The target is an SprT-like domain-containing protein from Pseudomonadota.

Target sequence: MAKARKKLDRLRQLHAWMQSRYATPHPTTLRFVRQCADAHGYVEMYRRKLRITLVQTAPSYHLVMILIHEYAHCMAWGHHKVPKPDHGAEWSLAMGEIYRELYEGDGWRQSCEVKW

Starting nanobody, numbered sequentially along the chain: QVKLQESGGGLVQPGESLTLSCAVSVRDLLVLVMGWYRQAPGKQREMVASILPGGIAKYLDSVKGRFTVSRDNTKNTVKLQMNSLKPEDTAIYYCNAKILEDPRLQNYWGQGTQVTVSS

Nothing was tested at the bench, so all the structures and binding effects here are a model's predictions.

The first design changed Arg104 to Gln in the nanobody's CDR3 and ranked far worse than the start. The arginine had only grazed target Trp17, yet with glutamine no reliable pose emerged. Its charge or length may have mattered, but so faint a contact did not explain the loss.

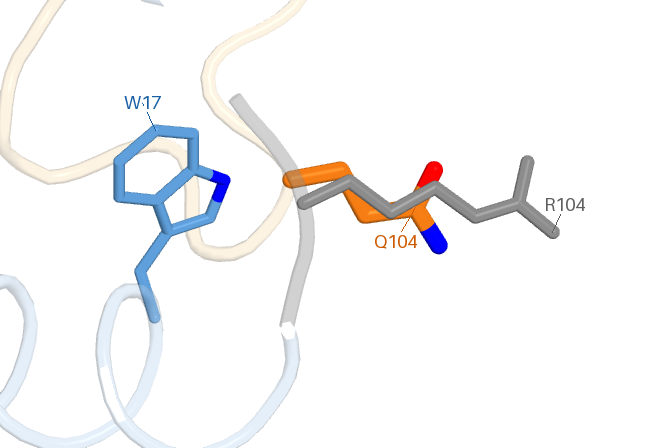
Arg104 to Gln near target Trp17, with the old side chain gray, the new one orange and target residues blue. The close-ups each come from a single predicted structure, whose polar contacts are dashed; only those that persist from model to model count as bonds in the text.

Leu30 to Ile, in CDR1, was predicted to weaken binding. Leucine lay against target Arg10, Leu14 and Val64, whereas isoleucine kept only Arg10. Branching closer to the backbone probably left it unable to reach the hydrophobic pair, so leucine stayed.

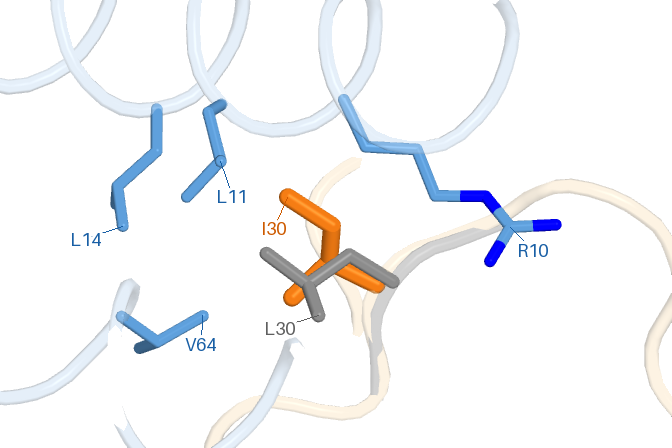
Leu30 to Ile with target Arg10, Leu14 and Val64.

Pro103 to Ser, in CDR3, ranked better and gave the new working design. Proline had brushed target Trp17 and Ser20. With serine, this position and the neighboring Asp102 both formed backbone hydrogen bonds to target Gln13, although some packing elsewhere was lost. Removing the proline ring frees a backbone NH and relaxes the loop, which may have let it settle against the helix.

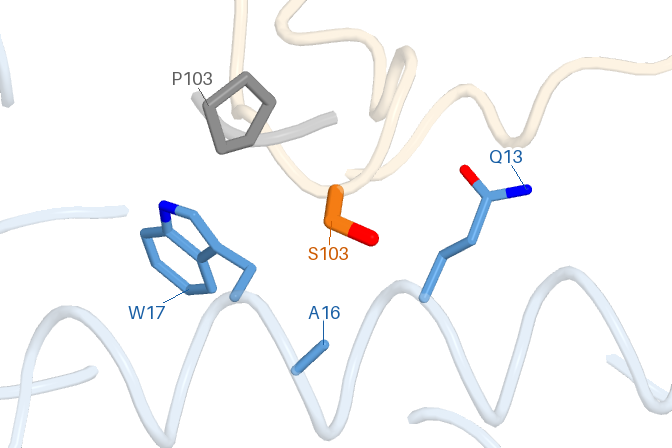
Pro103 to Ser with target Gln13, Ala16 and Trp17.

Pairing Ser50 to Thr in CDR2 with Ser103 to Phe in CDR3 produced a much poorer predicted binder. Threonine still rested on target Tyr103, as serine had. Phenylalanine traded the hydrogen bond to target Gln13 for packing on Gln13 and Ala16, and binder Lys98 lost its hydrogen bond to the backbone of target Leu102. Those polar losses may have outweighed the new packing, but neither replacement could be blamed individually.

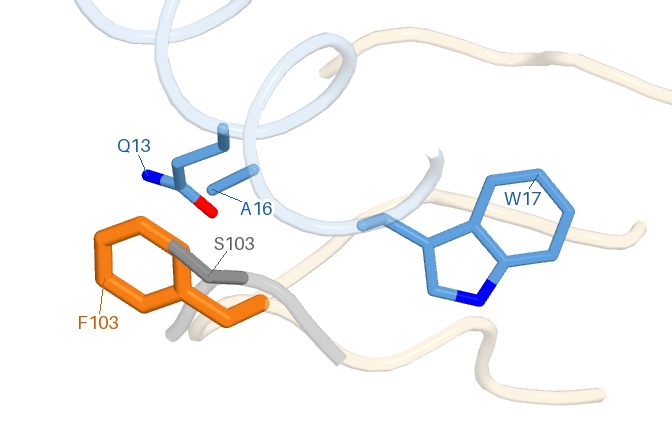
Ser103 to Phe with target Gln13, Ala16 and Trp17.

With Ile56 to Leu in CDR2, predicted binding was essentially unchanged. Leucine added contact with target Tyr99 and preserved the backbone hydrogen bond to target Tyr103, which either side chain could evidently accommodate. The working design kept isoleucine.

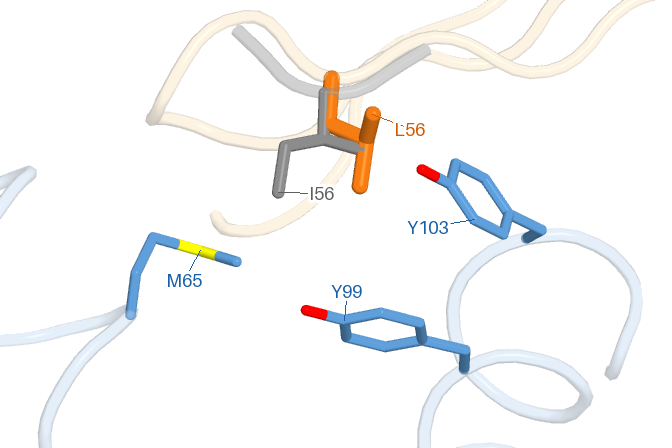
Ile56 to Leu with target Met65, Tyr99 and Tyr103.

Pro53 to Glu, also in CDR2, ranked about level and was not adopted. Glutamate retained proline's contact with target Tyr61 and added a hydrogen bond to target Ser60. Meanwhile, binder Leu30 lost target Val64 and binder Leu52 lost target Met65, so gains and losses may have canceled.

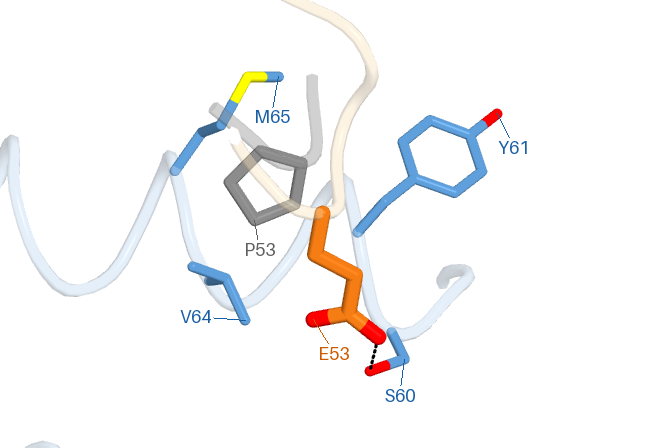
Pro53 to Glu with target Ser60, Tyr61, Val64 and Met65.

The predicted effect of Leu29 to Val, in CDR1, was neutral. Both side chains only skimmed target Arg10, so shortening this one had little contact to disturb. Leucine remained.

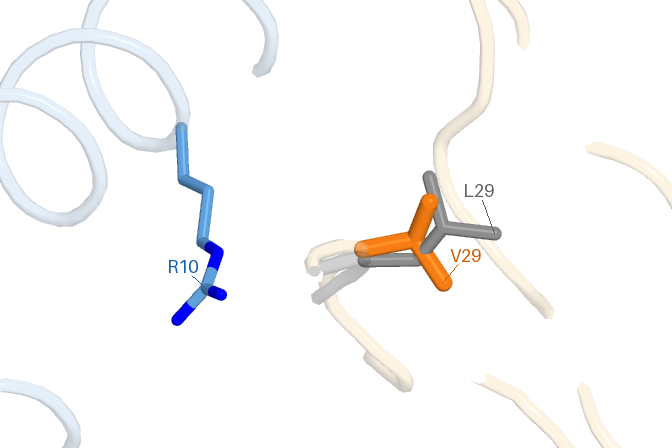
Leu29 to Val near target Arg10.

Combining Leu29 to Trp in CDR1 with Leu52 to Phe in CDR2 was predicted to weaken binding greatly. Tryptophan leaned on target Arg10, while phenylalanine kept leucine's contacts with target Tyr99, Leu102 and Tyr103 but lost Met65. The nanobody shifted, and its Ile56 gave up the hydrogen bond to target Tyr103. Added bulk plausibly displaced it, though this design could not separate the replacements.

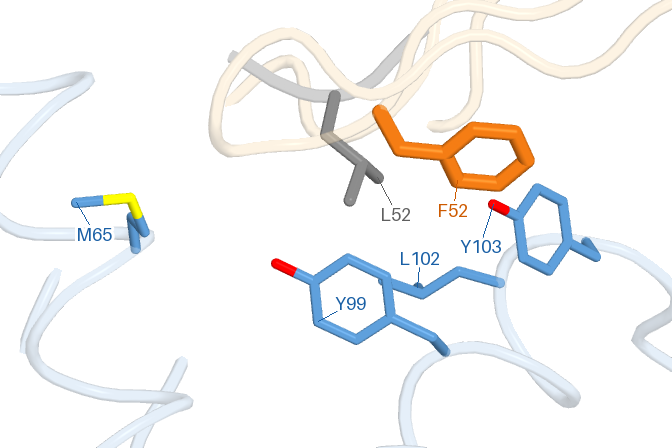
Leu52 to Phe with target Met65, Tyr99, Leu102 and Tyr103.

Leu105 to Gln, in CDR3, ranked far below the working design. Leucine had sat against target Trp17, and glutamine yielded no dependable pose. A polar amide was probably a poor substitute for a hydrocarbon surface against that indole ring.

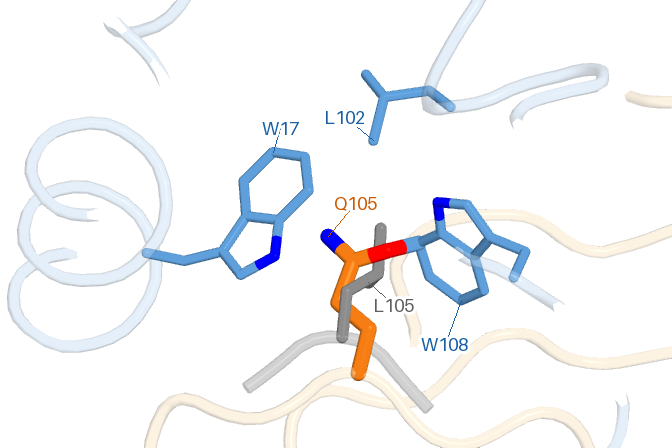
Leu105 to Gln with target Trp17, Leu102 and Trp108.

Pro53 to Leu left predicted binding about where it was. Leucine met target Tyr61 just as proline did, while binder Ser50 gained a hydrogen bond and binder Leu30 lost target Val64. Having accepted both a charged and a hydrophobic replacement, this CDR2 position looked tolerant. Proline was retained.

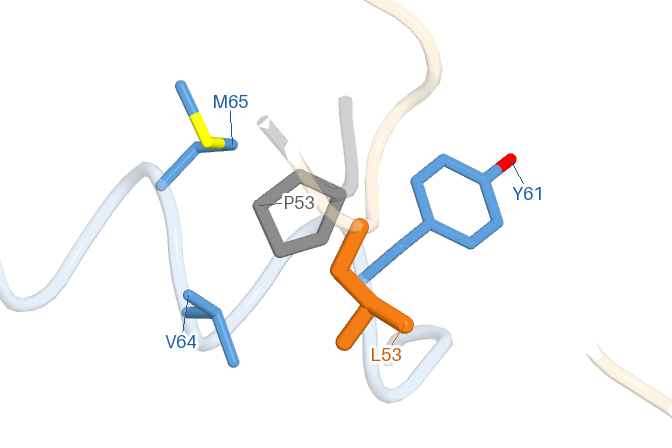
Pro53 to Leu with target Tyr61, Val64 and Met65.

For Leu52 to Ala, the predicted effect was strongly negative. Alanine still touched target Tyr99 and Tyr103 but reached neither Met65 nor Leu102, and the hydrogen bond from binder Lys98 disappeared. A methyl group was probably too small to fill this hydrophobic patch between target helices.

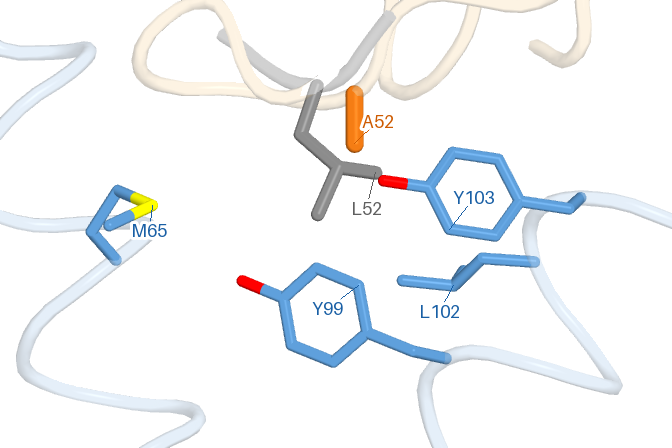
Leu52 to Ala with target Met65, Tyr99, Leu102 and Tyr103.

Leu52 to Phe, this time alone, also ranked far worse. No convincing pose replaced the one in which leucine nestled among those same target residues. Phenylalanine therefore did not need Trp29 to do harm. Together with the alanine result, this suggested a site demanding a particular size and shape as well as hydrophobicity.

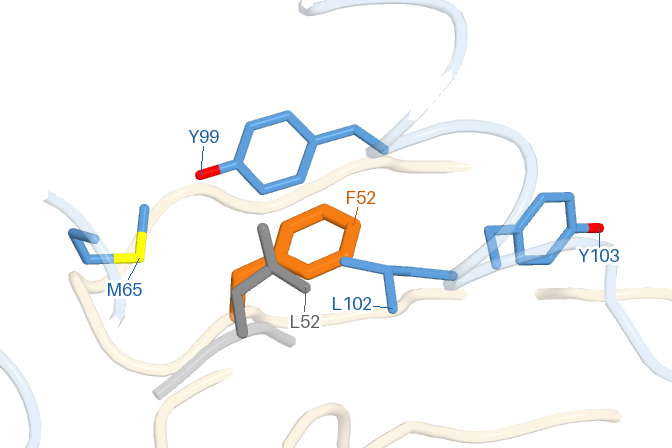
Leu52 to Phe with target Met65, Tyr99, Leu102 and Tyr103.

Asn107 to Asp, in CDR3, made no real difference to predicted binding and was set aside. Asparagine had lightly touched the target loop from Gly105 to Gly107. Aspartate sat more closely on Gly107, but its charge found no salt bridge, and binder Lys98 lost its hydrogen bond to target Leu102.

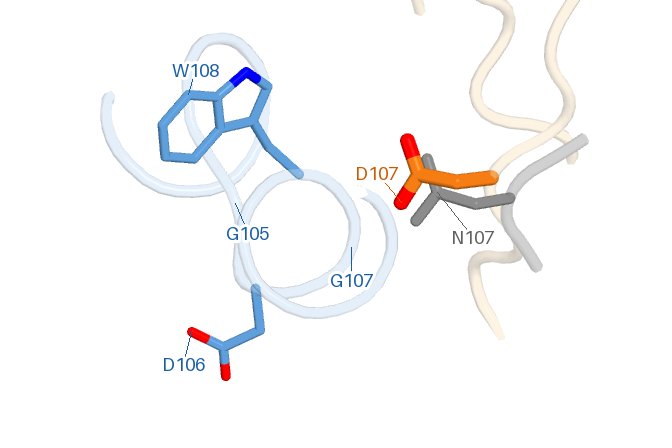
Asn107 to Asp with target Gly105, Asp106 and Gly107.

Leu105 to Phe was a far poorer predicted binder. The ring extended beyond leucine's partner, target Trp17, to target Leu14, Leu102 and Trp108. However, the pose moved, breaking the hydrogen bonds from binder Asp102 and Ser103 to target Gln13 and from binder Lys98 to target Leu102. The extra packing apparently came at the expense of the loop's fit.

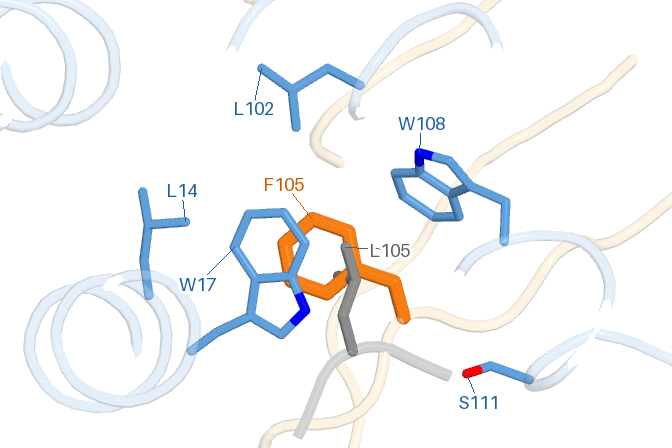
Leu105 to Phe with target Leu14, Trp17, Leu102 and Trp108.

With Leu100 to Ile in CDR3, predicted binding improved, and this became the working design. Both isomers contacted target Gln13, Leu14 and Trp17. Elsewhere, binder Leu30 regained target Leu14, and binder Ser50 recovered a hydrogen bond to the backbone of target Tyr103. The beta-branched side chain may have seated the nanobody better, although its own contacts offered no explanation.

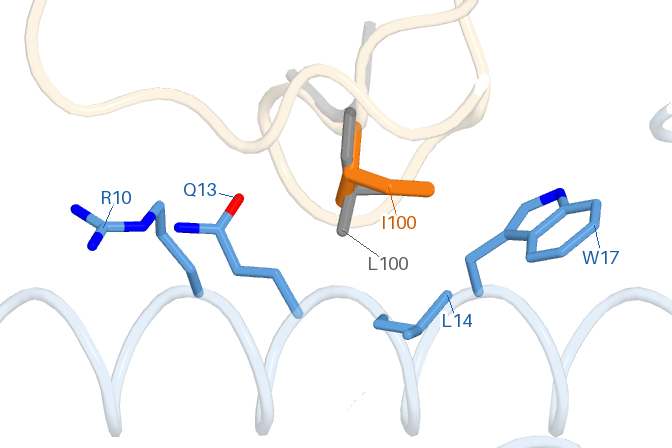
Leu100 to Ile with target Gln13, Leu14 and Trp17.

Asn107 to Asp, repeated on this background, ranked about the same. Aspartate again turned a glancing touch on target Gly107 into closer packing, while binder Ser50 lost its hydrogen bond. A negative charge seemed to offer nothing here, and asparagine stayed.

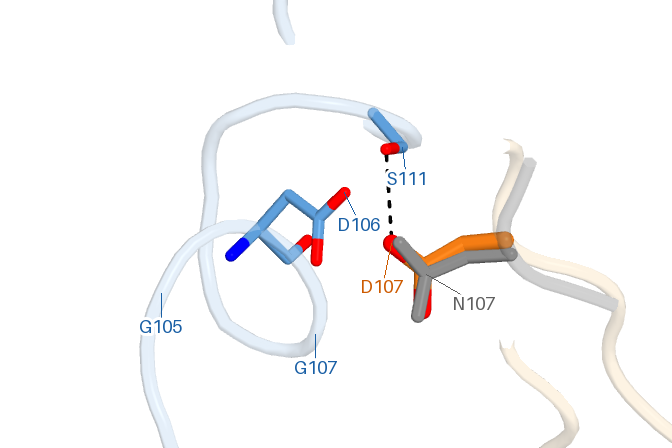
Asn107 to Asp with target Gly105, Asp106, Gly107 and Ser111.

Leu29 to Gly in CDR1, together with Ala57 to Pro in CDR2, was predicted to strengthen binding, and both entered the working design. Before and after, position 29 hardly touched target Arg10 and position 57 hardly touched target Tyr103. The gains lay nearby: binder Arg27 formed a backbone hydrogen bond to target Arg10, Leu32 reached target Leu14, and Pro53 reached target Met65. Binder Asp28 lost its packing on target Lys6 but kept the salt bridge. Glycine may have loosened one loop while proline stiffened the other, but their contributions were not separated.

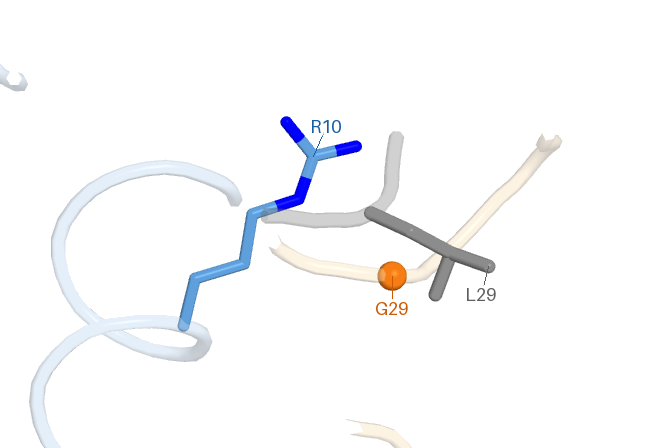
Leu29 to Gly near target Arg10.

Leu30 to Tyr in CDR1 with Leu52 to Ile in CDR2 sharply reduced predicted binding. Tyrosine kept target Arg10 and Val64 but lost Leu14, while isoleucine kept target Met65 and Tyr103 but lost Tyr99 and Leu102. Binder Arg27 also lost its hydrogen bond and Asp28 its salt bridge. Each replacement covered less of its patch than leucine had, so either or both could have been responsible.

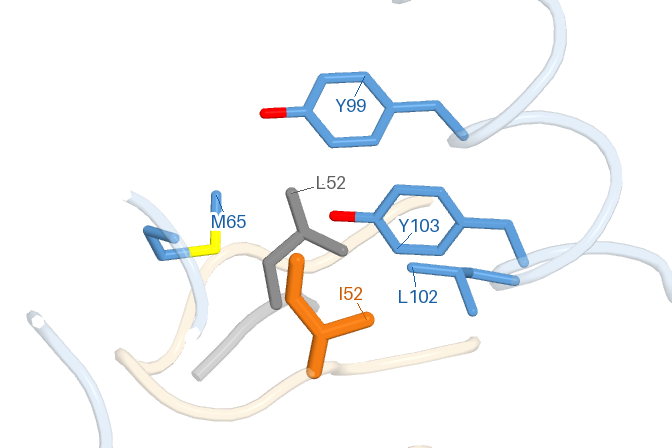
Leu52 to Ile with target Met65, Tyr99, Leu102 and Tyr103.

The best design overall carried Leu29 to Gly, Ala57 to Pro, Leu100 to Ile and Pro103 to Ser. It ranked far better than the start, with a confidently predicted interface.

Final sequence: QVKLQESGGGLVQPGESLTLSCAVSVRDGLVLVMGWYRQAPGKQREMVASILPGGIPKYLDSVKGRFTVSRDNTKNTVKLQMNSLKPEDTAIYYCNAKIIEDSRLQNYWGQGTQVTVSS

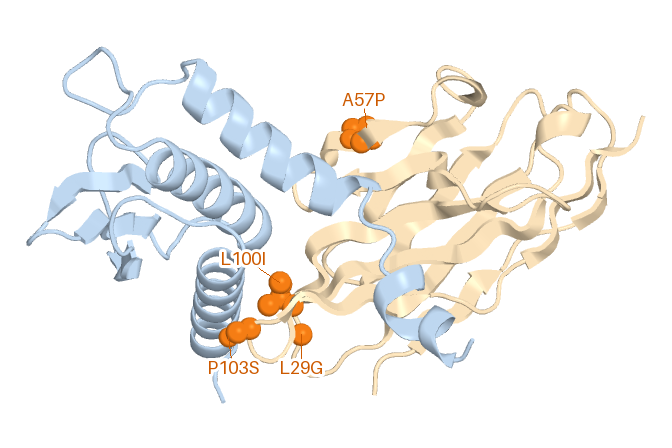
The final complex, with the target pale blue, the nanobody pale orange and side chains differing from the start as orange spheres.

The predictions favored closely fitted aliphatic side chains against this target's helices. That meant binder Leu52 among target Met65, Tyr99, Leu102 and Tyr103, binder Leu30 against target Arg10, Leu14 and Val64, and binder Ile100 and Leu105 on target Trp17. Around these, the preferred design had backbone hydrogen bonds to target Arg10, Gln13 and Tyr103, helped at Gln13 by serine in place of proline at binder position 103. It also retained salt bridges from binder Asp28 to target Lys6 and binder Lys58 to target Glu104, though neither position was varied.

Binder positions 53, 56 and 107 tolerated the replacements tried without predicted gain, and Gly29 and Pro57 were favored as a pair. The predictions argued against aromatic rings at binder positions 52 and 105, alanine at 52, isoleucine at 30, and glutamine at 104 or 105. They rewarded filling the hydrophobic patches without pushing the surrounding loops out of place.